# An antibody Fv against Agrococcus ClpS

We started with an antibody Fv whose heavy and light chains, VH and VL, were set against the ATP-dependent Clp protease adapter ClpS from Agrococcus. Every structure and outcome here was computed, and none was measured.

Target: MSEPTAWATLLWDDPITPQAYVVHVLVRRFGLDRERAGELMAQAERDGRAEVARGAREEQEMLVAGLHADGLVATLERVQP

Starting design: VH: QVQLVQSGAEVKKPGSSVKVSCKASGGFFSDDVISWVRQAPGQGLEWMGWIFLEAGIPNYAQKFQGRVIITADESSNTAYMELNSLKSEDTAVYYCAKEELDEDSEDPDNYAYFLEIWGQGTMVTVSS VL: DIVLTQTPLSLPVSLGDQASISCRSSQSFVNIFGNNIVHWYLQKPGQSPKLLIYKVSNRFSGVPDRFSGSGSGTDFTLKISRVEAEDLGVYFCSQDGPIAGPTFGAGTKLELK

In silico complex, binder last:
């Protein structure tokens, strides 16, 4: 169907992975400051998942692959209107 | 200031393994990241992998996946890089480097890691 | 994989000259805020690399103001306004990737004519 310019990278809650490591990955891979990374990690814990980035499909596919390489649980989803 | 001191030079035969140590004189912080980078004679720098010390979680460059093992021993403040199945092209200086985060940036949307503190390097020679 | 192409590979200079070193990335990578993660290192003979410039244009602590960095997208430049003897050595650019750690350019050797 459409190839929208808006896709989302979702980080899922993972109770096994240490929180400090998750924050580190968000800072390193996404360039977030520690406070914002901590907020997203806490949102994932609270809500089961958090949107950590949005953009073009190919860009988000690379970010999801990066999170997988770091051992985190992440998915790619199309942004719905 | 943290200083990284690496183990001494080694001469190895093809097919063997080498394990290089990297000790932090000021100790490691739990959230430190140690990278390993090598430099073949007359060549540039090649990243091999890192380890996030708190969780003991390594990440490897694809070229080295399956041959490299990066570990750390918190009690001795030492990180290790082991390279297996050595070949003559593995002859290089092997560096450990501590990654630092630019938290003092006045641009809070532009944090990045860089390799600030480097060990002195360990020459590994693989005789063909 | 990202490939960083440095030019020139060898840059002979006289002391006091201006020097300019180029780093071109095979593909752009930016963080979610649109900022490039590109650094410059200097390696003097017999020494480990040392950080000079981080995040394209920021001088690391203790780096003289004769060093400057600039660029965006895939094209980045390191300039030295007046080369001094202590500046001789090999300069490397680096760029973080979304999947793997840093990629380094092949290096530019700054040497006396």
């Amino acid at each position: 169907m459409s190839e929208p310019t808006a896709w989302a990278t979702l980080l899922w809650d993972d109770p096994i992975t240490p929180q400090a490591y998750v924050v580190h990955v968000l800072v390193r891979r996404f360039g977030l400051d520690r406070e914002r990374a901590g907020e997203l990690m806490a949102q994932a814990e609270r809500d089961g998942r958090a949107e950590v980035a949005r953009g073009a499909r190919e860009e988000q596919e690379m970010l999801v692959a990066g999170l997988h390489a770091d051992g985190l649980v992440a998915t790619l989803e199309r942004v719905q209107p | 200031q943290v200083q990284l001191v690496q183990s001494g030079a080694e001469v190895k035969k093809p097919g063997s393994s080498v394990k290089v140590s990297c000790k932090a004189s000021g100790g490691f912080f739990s959230d430190d990241v140690i990278s390993w980078v090598r430099q073949a004679p007359g060549q540039g720098l090649e990243w091999m992998g890192w380890i996030f010390l708190e969780a003991g979680i390594p990440n490897y460059a694809q070229k080295f996946q399956g041959r490299v093992i990066i570990t750390a021993d918190e009690s001795s403040n030492t990180a290790y890089m082991e390279l297996n199945s050595l070949k003559s092209e593995d002859t290089a200086v092997y560096y450990c480097a501590k990654e630092e985060l630019d938290e003092d940036s006045e641009d809070p949307d532009n944090y990045a890691y860089f390799l600030e503190i480097w060990g002195q390097g360990t020459m590994v020679t693989v005789s063909s | 994989d990202i490939v960083l192409t440095q030019t020139p590979l060898s840059l002979p200079v006289s002391l006091g000259d201006q020097a300019s070193i180029s780093c071109r990335s095979s593909q752009s990578f930016v963080n979610i805020f649109g900022n490039n993660i590109v650094h410059w290192y200097l390696q003097k003979p017999g020494q480990s690399p040392k950080l000079l410039i981080y995040k394209v244009s920021n001088r690391f602590s203790g780096v003289p103001d004769r060093f400057s960095g600039s660029g965006s997208g895939t094209d980045f430049t390191l300039k030295i306004s007046r080369v001094e003897a202590e500046d001789l050595g090999v300069y490397f650019c680096s760029q973080d990737g979304p999947i793997a750690g840093p990629t380094f350019g092949a290096g530019t050797k700054l040497e006396l004519k």

Numbering is sequential along each chain, and residues without a VH or VL label are the target's. VH CDR-H2 lay against a helical patch of A20, Y21 and H24, CDR-H3 reached R28 and R34, and the backbone of VL CDR-L3 hydrogen-bonded to R29. A script chose the substitutions, and each candidate was compared with the best design so far, the reference.

## VH N110H, VL F33R and VL P98Q

Let's begin with three substitutions together. VH N110 grazed G31, VL F33 rested on L32, and VL P98 touched M62 while its backbone bonded to R29. Applied to the reference, the set was predicted to be roughly binding-neutral. VH H110 found no steady partner and VL Q98 kept only the R29 bond, but VL R33 bonded to the R28 backbone and lay against F30 and G31. Gains may have offset losses.

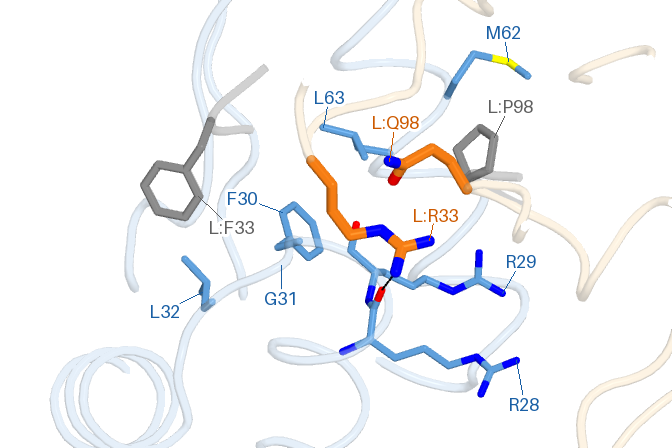
VL P98Q and F33R near R28, R29, L32 and M62, with old side chains gray, new ones orange and target residues blue. Only one of the repeated predictions is pictured each time, with dashes for its possible hydrogen bonds; the text goes by what most predictions agree on, which may be fewer bonds.

## VH I57S

VH I57 leaned on Y21. With serine there, the model suggested, the binder might well bind less avidly. No reliable pose emerged, perhaps because serine was too small and polar to cover the aromatic ring.

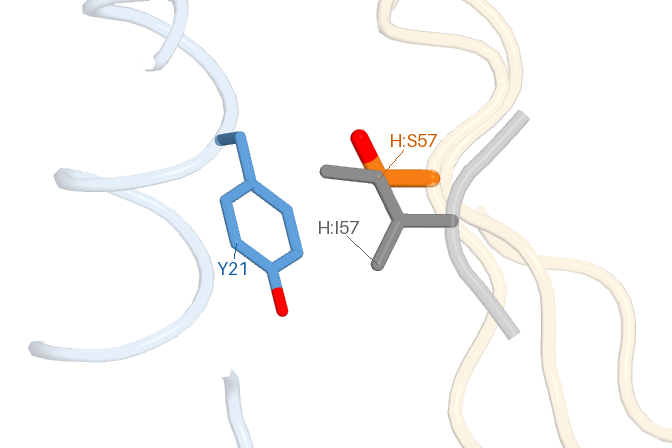
VH I57S beside Y21.

## VH V33E, VH P108N and VL G97A

VH V33 brushed H24, VH P108 brushed G31, and the VL G97 backbone bonded to R29. Introducing these substitutions left predicted affinity about the same. VH E33 gained a hydrogen bond to H24 and a salt bridge to R28, and VH N108 met D33. However, VL A97 hardly reached R29, and VH D31 lost its salt bridge to R34, so this looked like another trade.

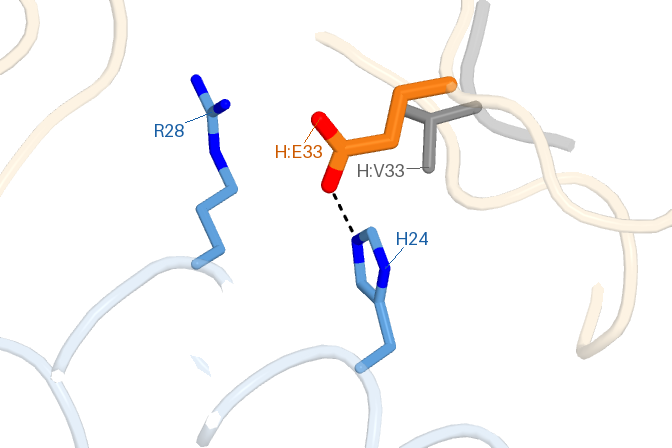
VH V33E with H24 and R28.

## VH F52W, VH E54G and VH D109F

VH F52 sat against A20, Y21 and H24, VH E54 touched A20, and VH D109 skimmed G31. The predicted classification for this candidate was strongly affinity-reducing. The model could not place it confidently, and we could not yet single out a cause.

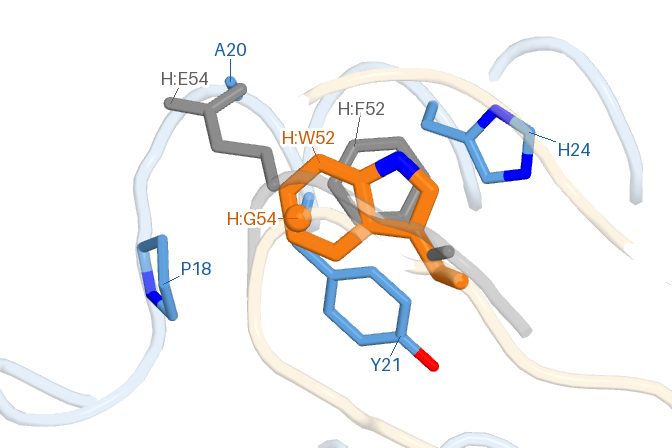
VH F52W and E54G near P18, A20, Y21 and H24.

## VH E99R, VH Y111F and VL P102G

VH E99 formed a salt bridge with R28, VH Y111 lay on D33, and VL P102 just reached R28. From what the model said, this trio likely diminished binding severely, and its pose was uncertain. Putting arginine opposite R28 could have turned attraction into repulsion, though that substitution was never tested alone.

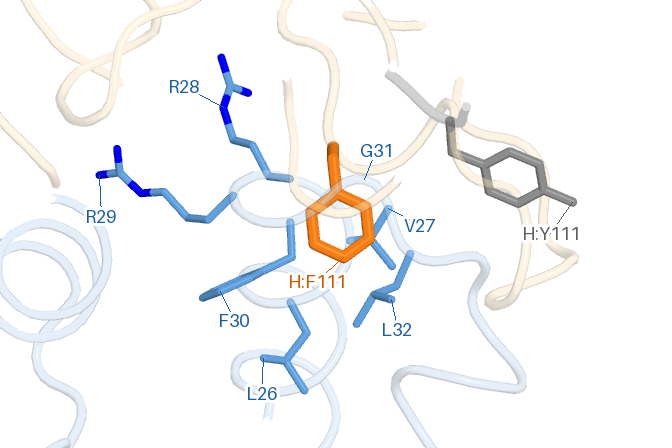
VH Y111F laid onto the reference pose, near V27, R28, G31 and L32.

## VH F52W

Now take tryptophan by itself, replacing the ring that touched A20, Y21 and H24. The predicted binding outcome against the reference was a large loss, with no trustworthy pose. This substitution could therefore have accounted for the earlier result with VH E54G and D109F. The larger indole probably did not fit against the helix.

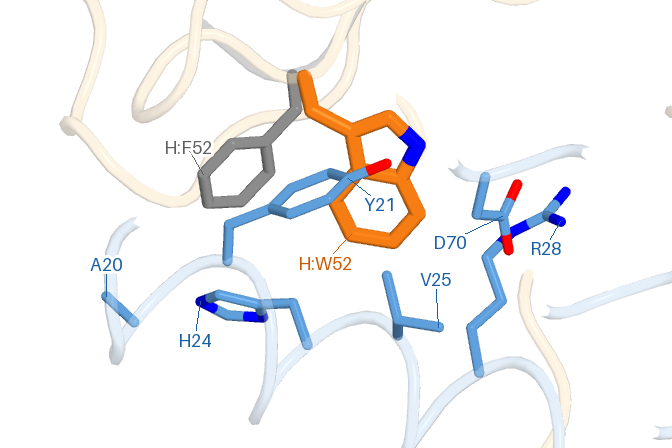
VH F52W among A20, Y21 and H24.

## VH L53I

Next door, VH L53 had no lasting contact with the target. Applied to the reference, isoleucine was computed to be essentially binding-neutral. It also stayed clear of the target, plausibly explaining the tolerance, although VH Y113 picked up V27.

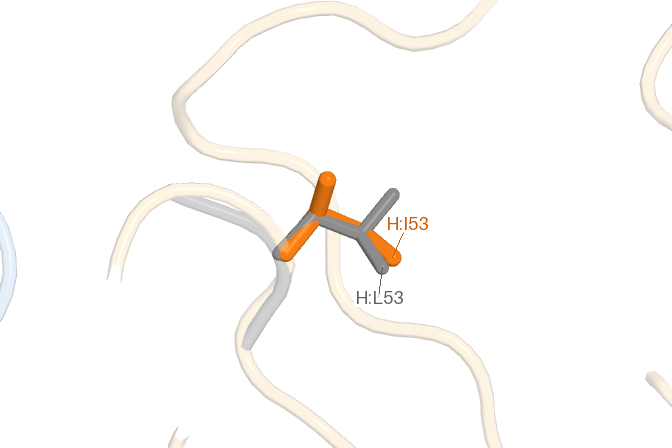
VH L53I, with no target residue close enough to draw.

## VL G97N

VL G97 held R29 through its backbone. With asparagine, the binder was expected to bind less avidly, and no dependable pose was found. Alanine had been tolerated in combination, so the loop may have had room only for a small residue.

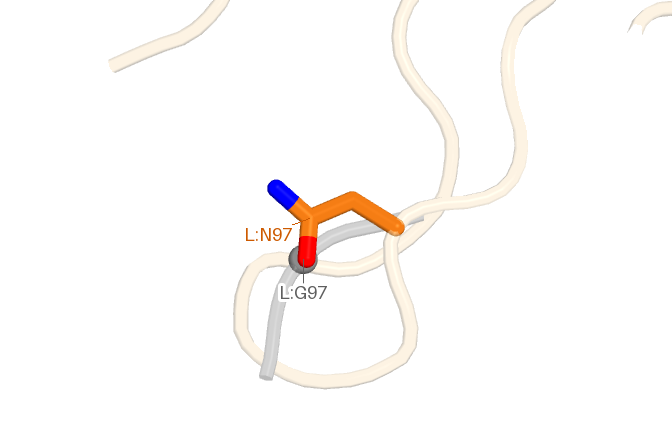
VL G97N, with no target residue near enough to show.

## VH D31N, VH A55G and VH N59P

VH D31 paired with R34, VH A55 touched P18, and VH N59 hydrogen-bonded to D70 and the A69 backbone. Introducing all three substitutions sharply lowered predicted affinity and left the placement unresolved. Each removed a charge, a methyl group or a hydrogen-bonding amide, so any of them might have contributed.

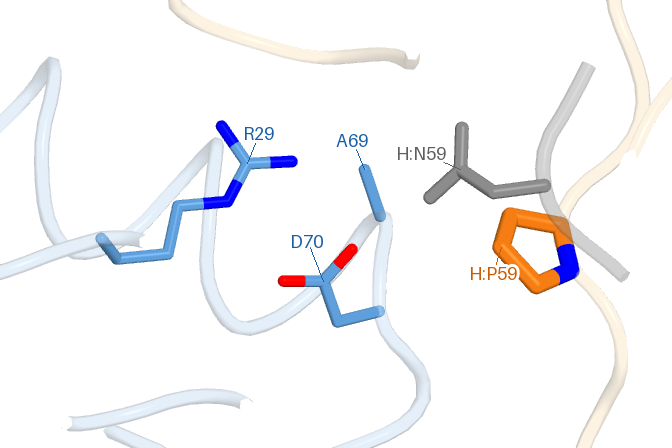
VH N59P near R29, A69 and D70.

## VL N31T

VL N31 made only glancing contact with F30 and G31. The computed classification for threonine was approximately affinity-neutral. It merely grazed E59 instead, suggesting that neither side chain contributed much.

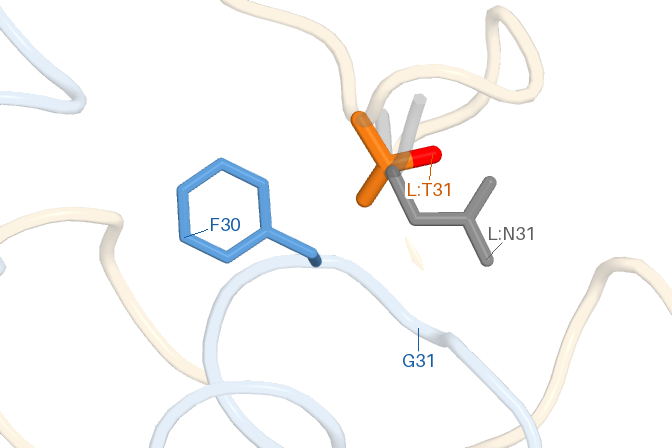
VL N31T beside F30 and G31.

## VL I99T

VL I99 touched A65, and its backbone bonded to R29. From what the model said, threonine likely enhanced binding, and this candidate became the reference. VL T99 lost that bond but settled against both A65 and G66, while VH Y111 gained L32. A smaller side chain may have sat more comfortably there, though the contacts did not clearly explain the gain.

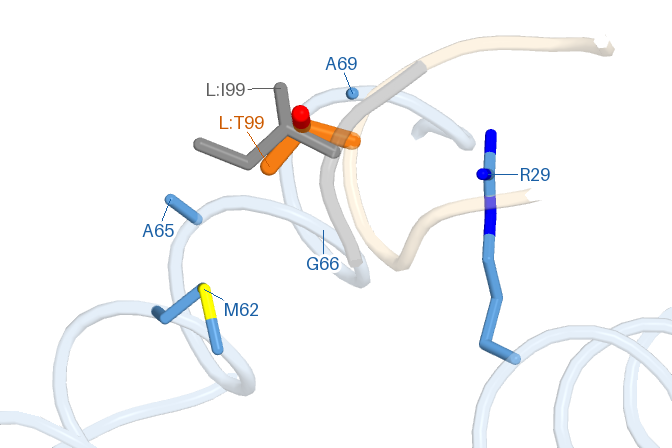
VL I99T with R29, A65 and G66.

## VL A100W

In that reference, the VL A100 backbone bonded to R29. The predicted outcome for tryptophan was a large loss. VL W100 scarcely touched R29, and the backbone bonds from VL P98 to R29 and VH Y111 to G31 disappeared too. Its bulk probably pushed the loop out of position.

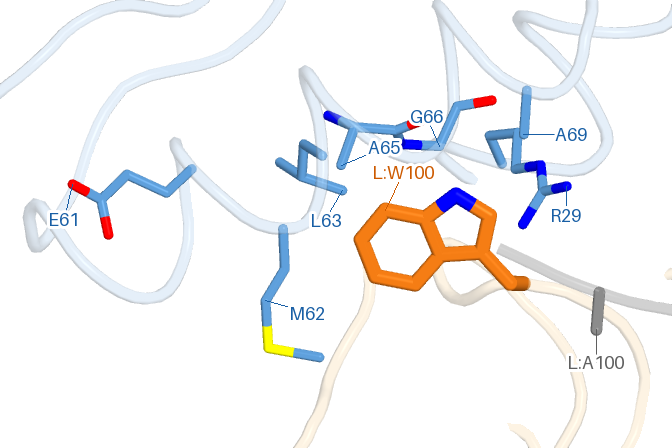
VL A100W near R29, M62 and A65.

## VH F52Y, VH N59Y and VL F29I

VH F52 still covered A20, Y21 and H24, VH N59 bonded to D70, and VL F29 rested on M62. Applied to the reference, these substitutions were predicted to disfavor binding heavily, and no convincing pose resulted. Crowding by VH Y52 would have echoed the tryptophan result, but the other two changes could also have been responsible.

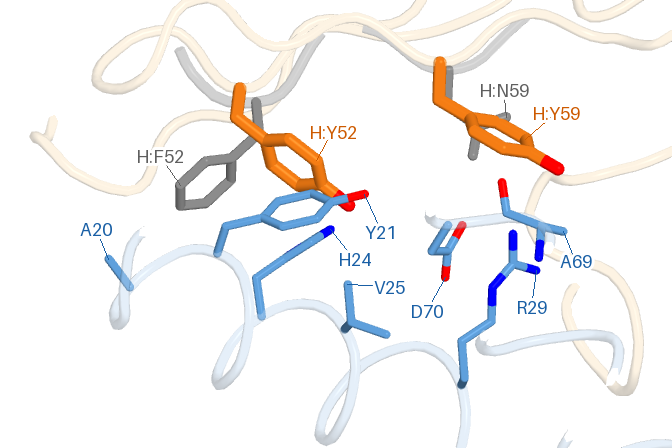
VH F52Y and N59Y laid onto the reference pose, near A20, Y21, H24 and D70.

## VH F52L, VH L101G and VL F33P

Here VH F52 was changed again, along with VH L101, which touched V27 and R34, and VL F33, which touched L32. With this combination, the binder was expected to bind far more avidly, and it became the reference.

VH L52 retained A20, Y21 and H24, while VH G101 and VL P33 made no steady contact. The pose shifted: VH W50 and N59 engaged Y21, and VH E54 met A20. In exchange, VH Y113 lost its bond to H24, VL G97 its bond to R29, and VL T99 its contact with A65. Trimming side chains may have let CDR-H2 seat better, but this candidate alone could not assign the credit.

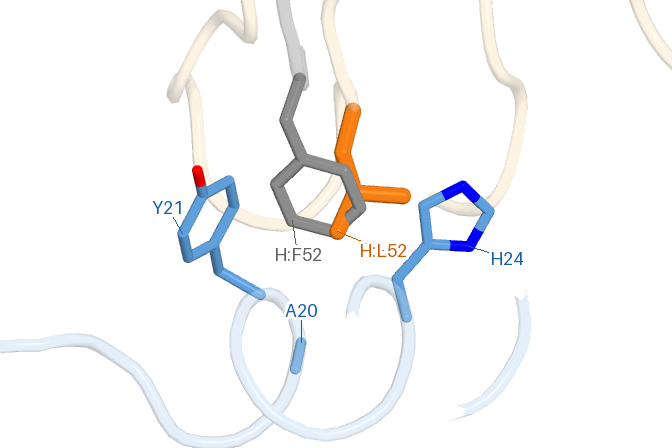
VH F52L against A20, Y21 and H24.

## VH L52K, VH P108L and VH D109A

VH L52 now occupied that helical patch, while VH P108 and D109 only brushed D33 and G31, respectively. Introducing these substitutions greatly lowered predicted affinity, and the model settled on no clear pose. Burying lysine's charge was a plausible cause, although the CDR-H3 changes might have mattered too.

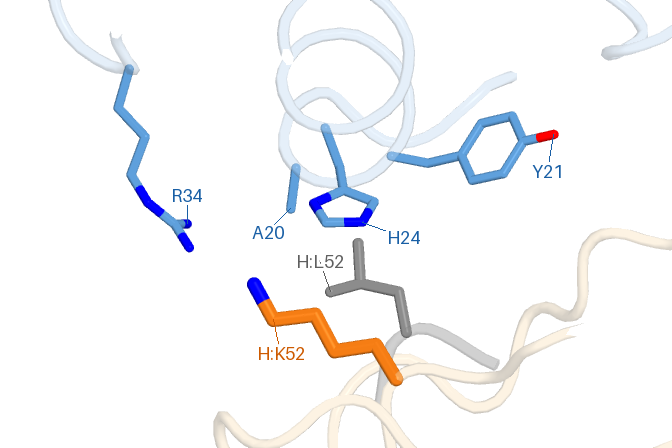
VH L52K laid onto the reference pose, near A20, Y21, H24 and R34.

## VH Y111T

VH Y111 lay across V27 and D33 and hydrogen-bonded to R34. The predicted classification for threonine was affinity-reducing. It only skimmed V27 and G31, presumably lacking tyrosine's reach. The pose moved, adding contacts such as a bond from VL N31 to E59, but separating VH W50 from R28, VH L52 from A20 and VH N59 from Y21.

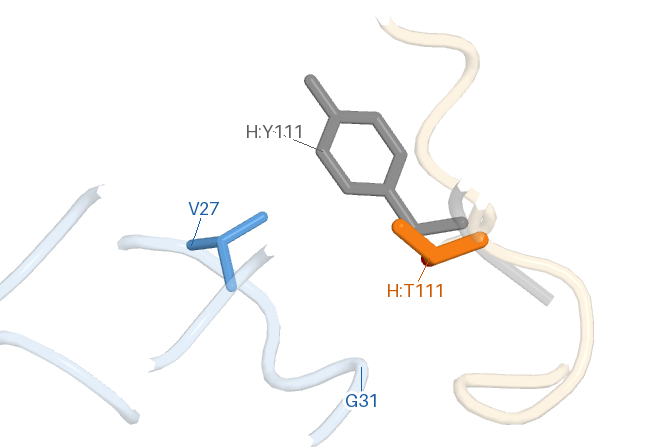
VH Y111T near V27 and G31, with the old binder laid onto the new pose.

## VH L52F

What about restoring phenylalanine alone, where VH L52 touched A20, Y21 and H24? From what the model said, this likely diminished binding greatly. The ring reached the same residues and VH V33 gained H24, but VH E54 lost A20 and VH N59 lost its bond to Y21. This isolated leucine's importance in that background, and suggested that the bigger ring kept neighboring residues from seating.

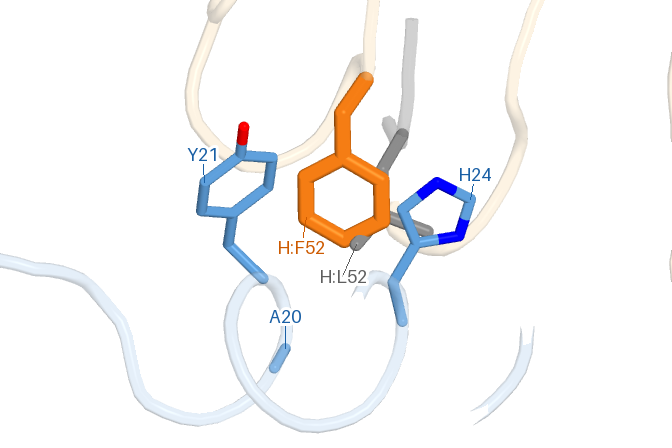
VH L52F against A20, Y21 and H24.

## The resulting design and what ClpS wants

The best design carried VH F52L, VH L101G, VL F33P and VL I99T. Its modelled interface was confident, and it was predicted to bind far better than the starting design.

Final design: VH: QVQLVQSGAEVKKPGSSVKVSCKASGGFFSDDVISWVRQAPGQGLEWMGWILLEAGIPNYAQKFQGRVIITADESSNTAYMELNSLKSEDTAVYYCAKEEGDEDSEDPDNYAYFLEIWGQGTMVTVSS VL: DIVLTQTPLSLPVSLGDQASISCRSSQSFVNIPGNNIVHWYLQKPGQSPKLLIYKVSNRFSGVPDRFSGSGSGTDFTLKISRVEAEDLGVYFCSQDGPTAGPTFGAGTKLELK

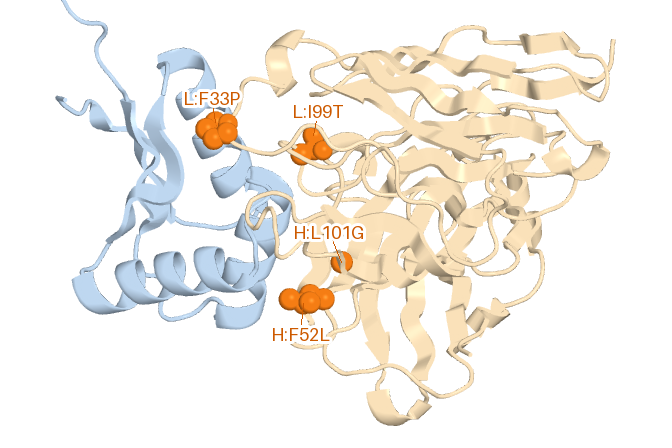
The whole final complex, with the target pale blue, the binder pale orange and side chains that differ from the start as orange spheres.

Above all, the predictions favored a compact hydrophobic residue, VH L52, against A20, Y21 and H24. Around it, Y21 was served by aromatic VH W50, hydrophobic VH I57 and the amide of VH N59, which also bonded to D70. R28 was met by the acidic VH E99 and VL D96, while VH Y111 and Y113 covered V27 and hydrogen-bonded to R34. On the VL side, hydrophobic F29 and I32 of the binder met the target's M62 and L63, the VL P98 backbone held R29, and threonine was preferred to isoleucine at VL 99.

The predictions argued against aromatic bulk at VH 52, serine at VH 57, threonine at VH 111, and larger residues such as asparagine at VL 97 or tryptophan at VL 100. Positive charge at VH 52 or VH 99 also looked unfavorable, though it was tried only in combination.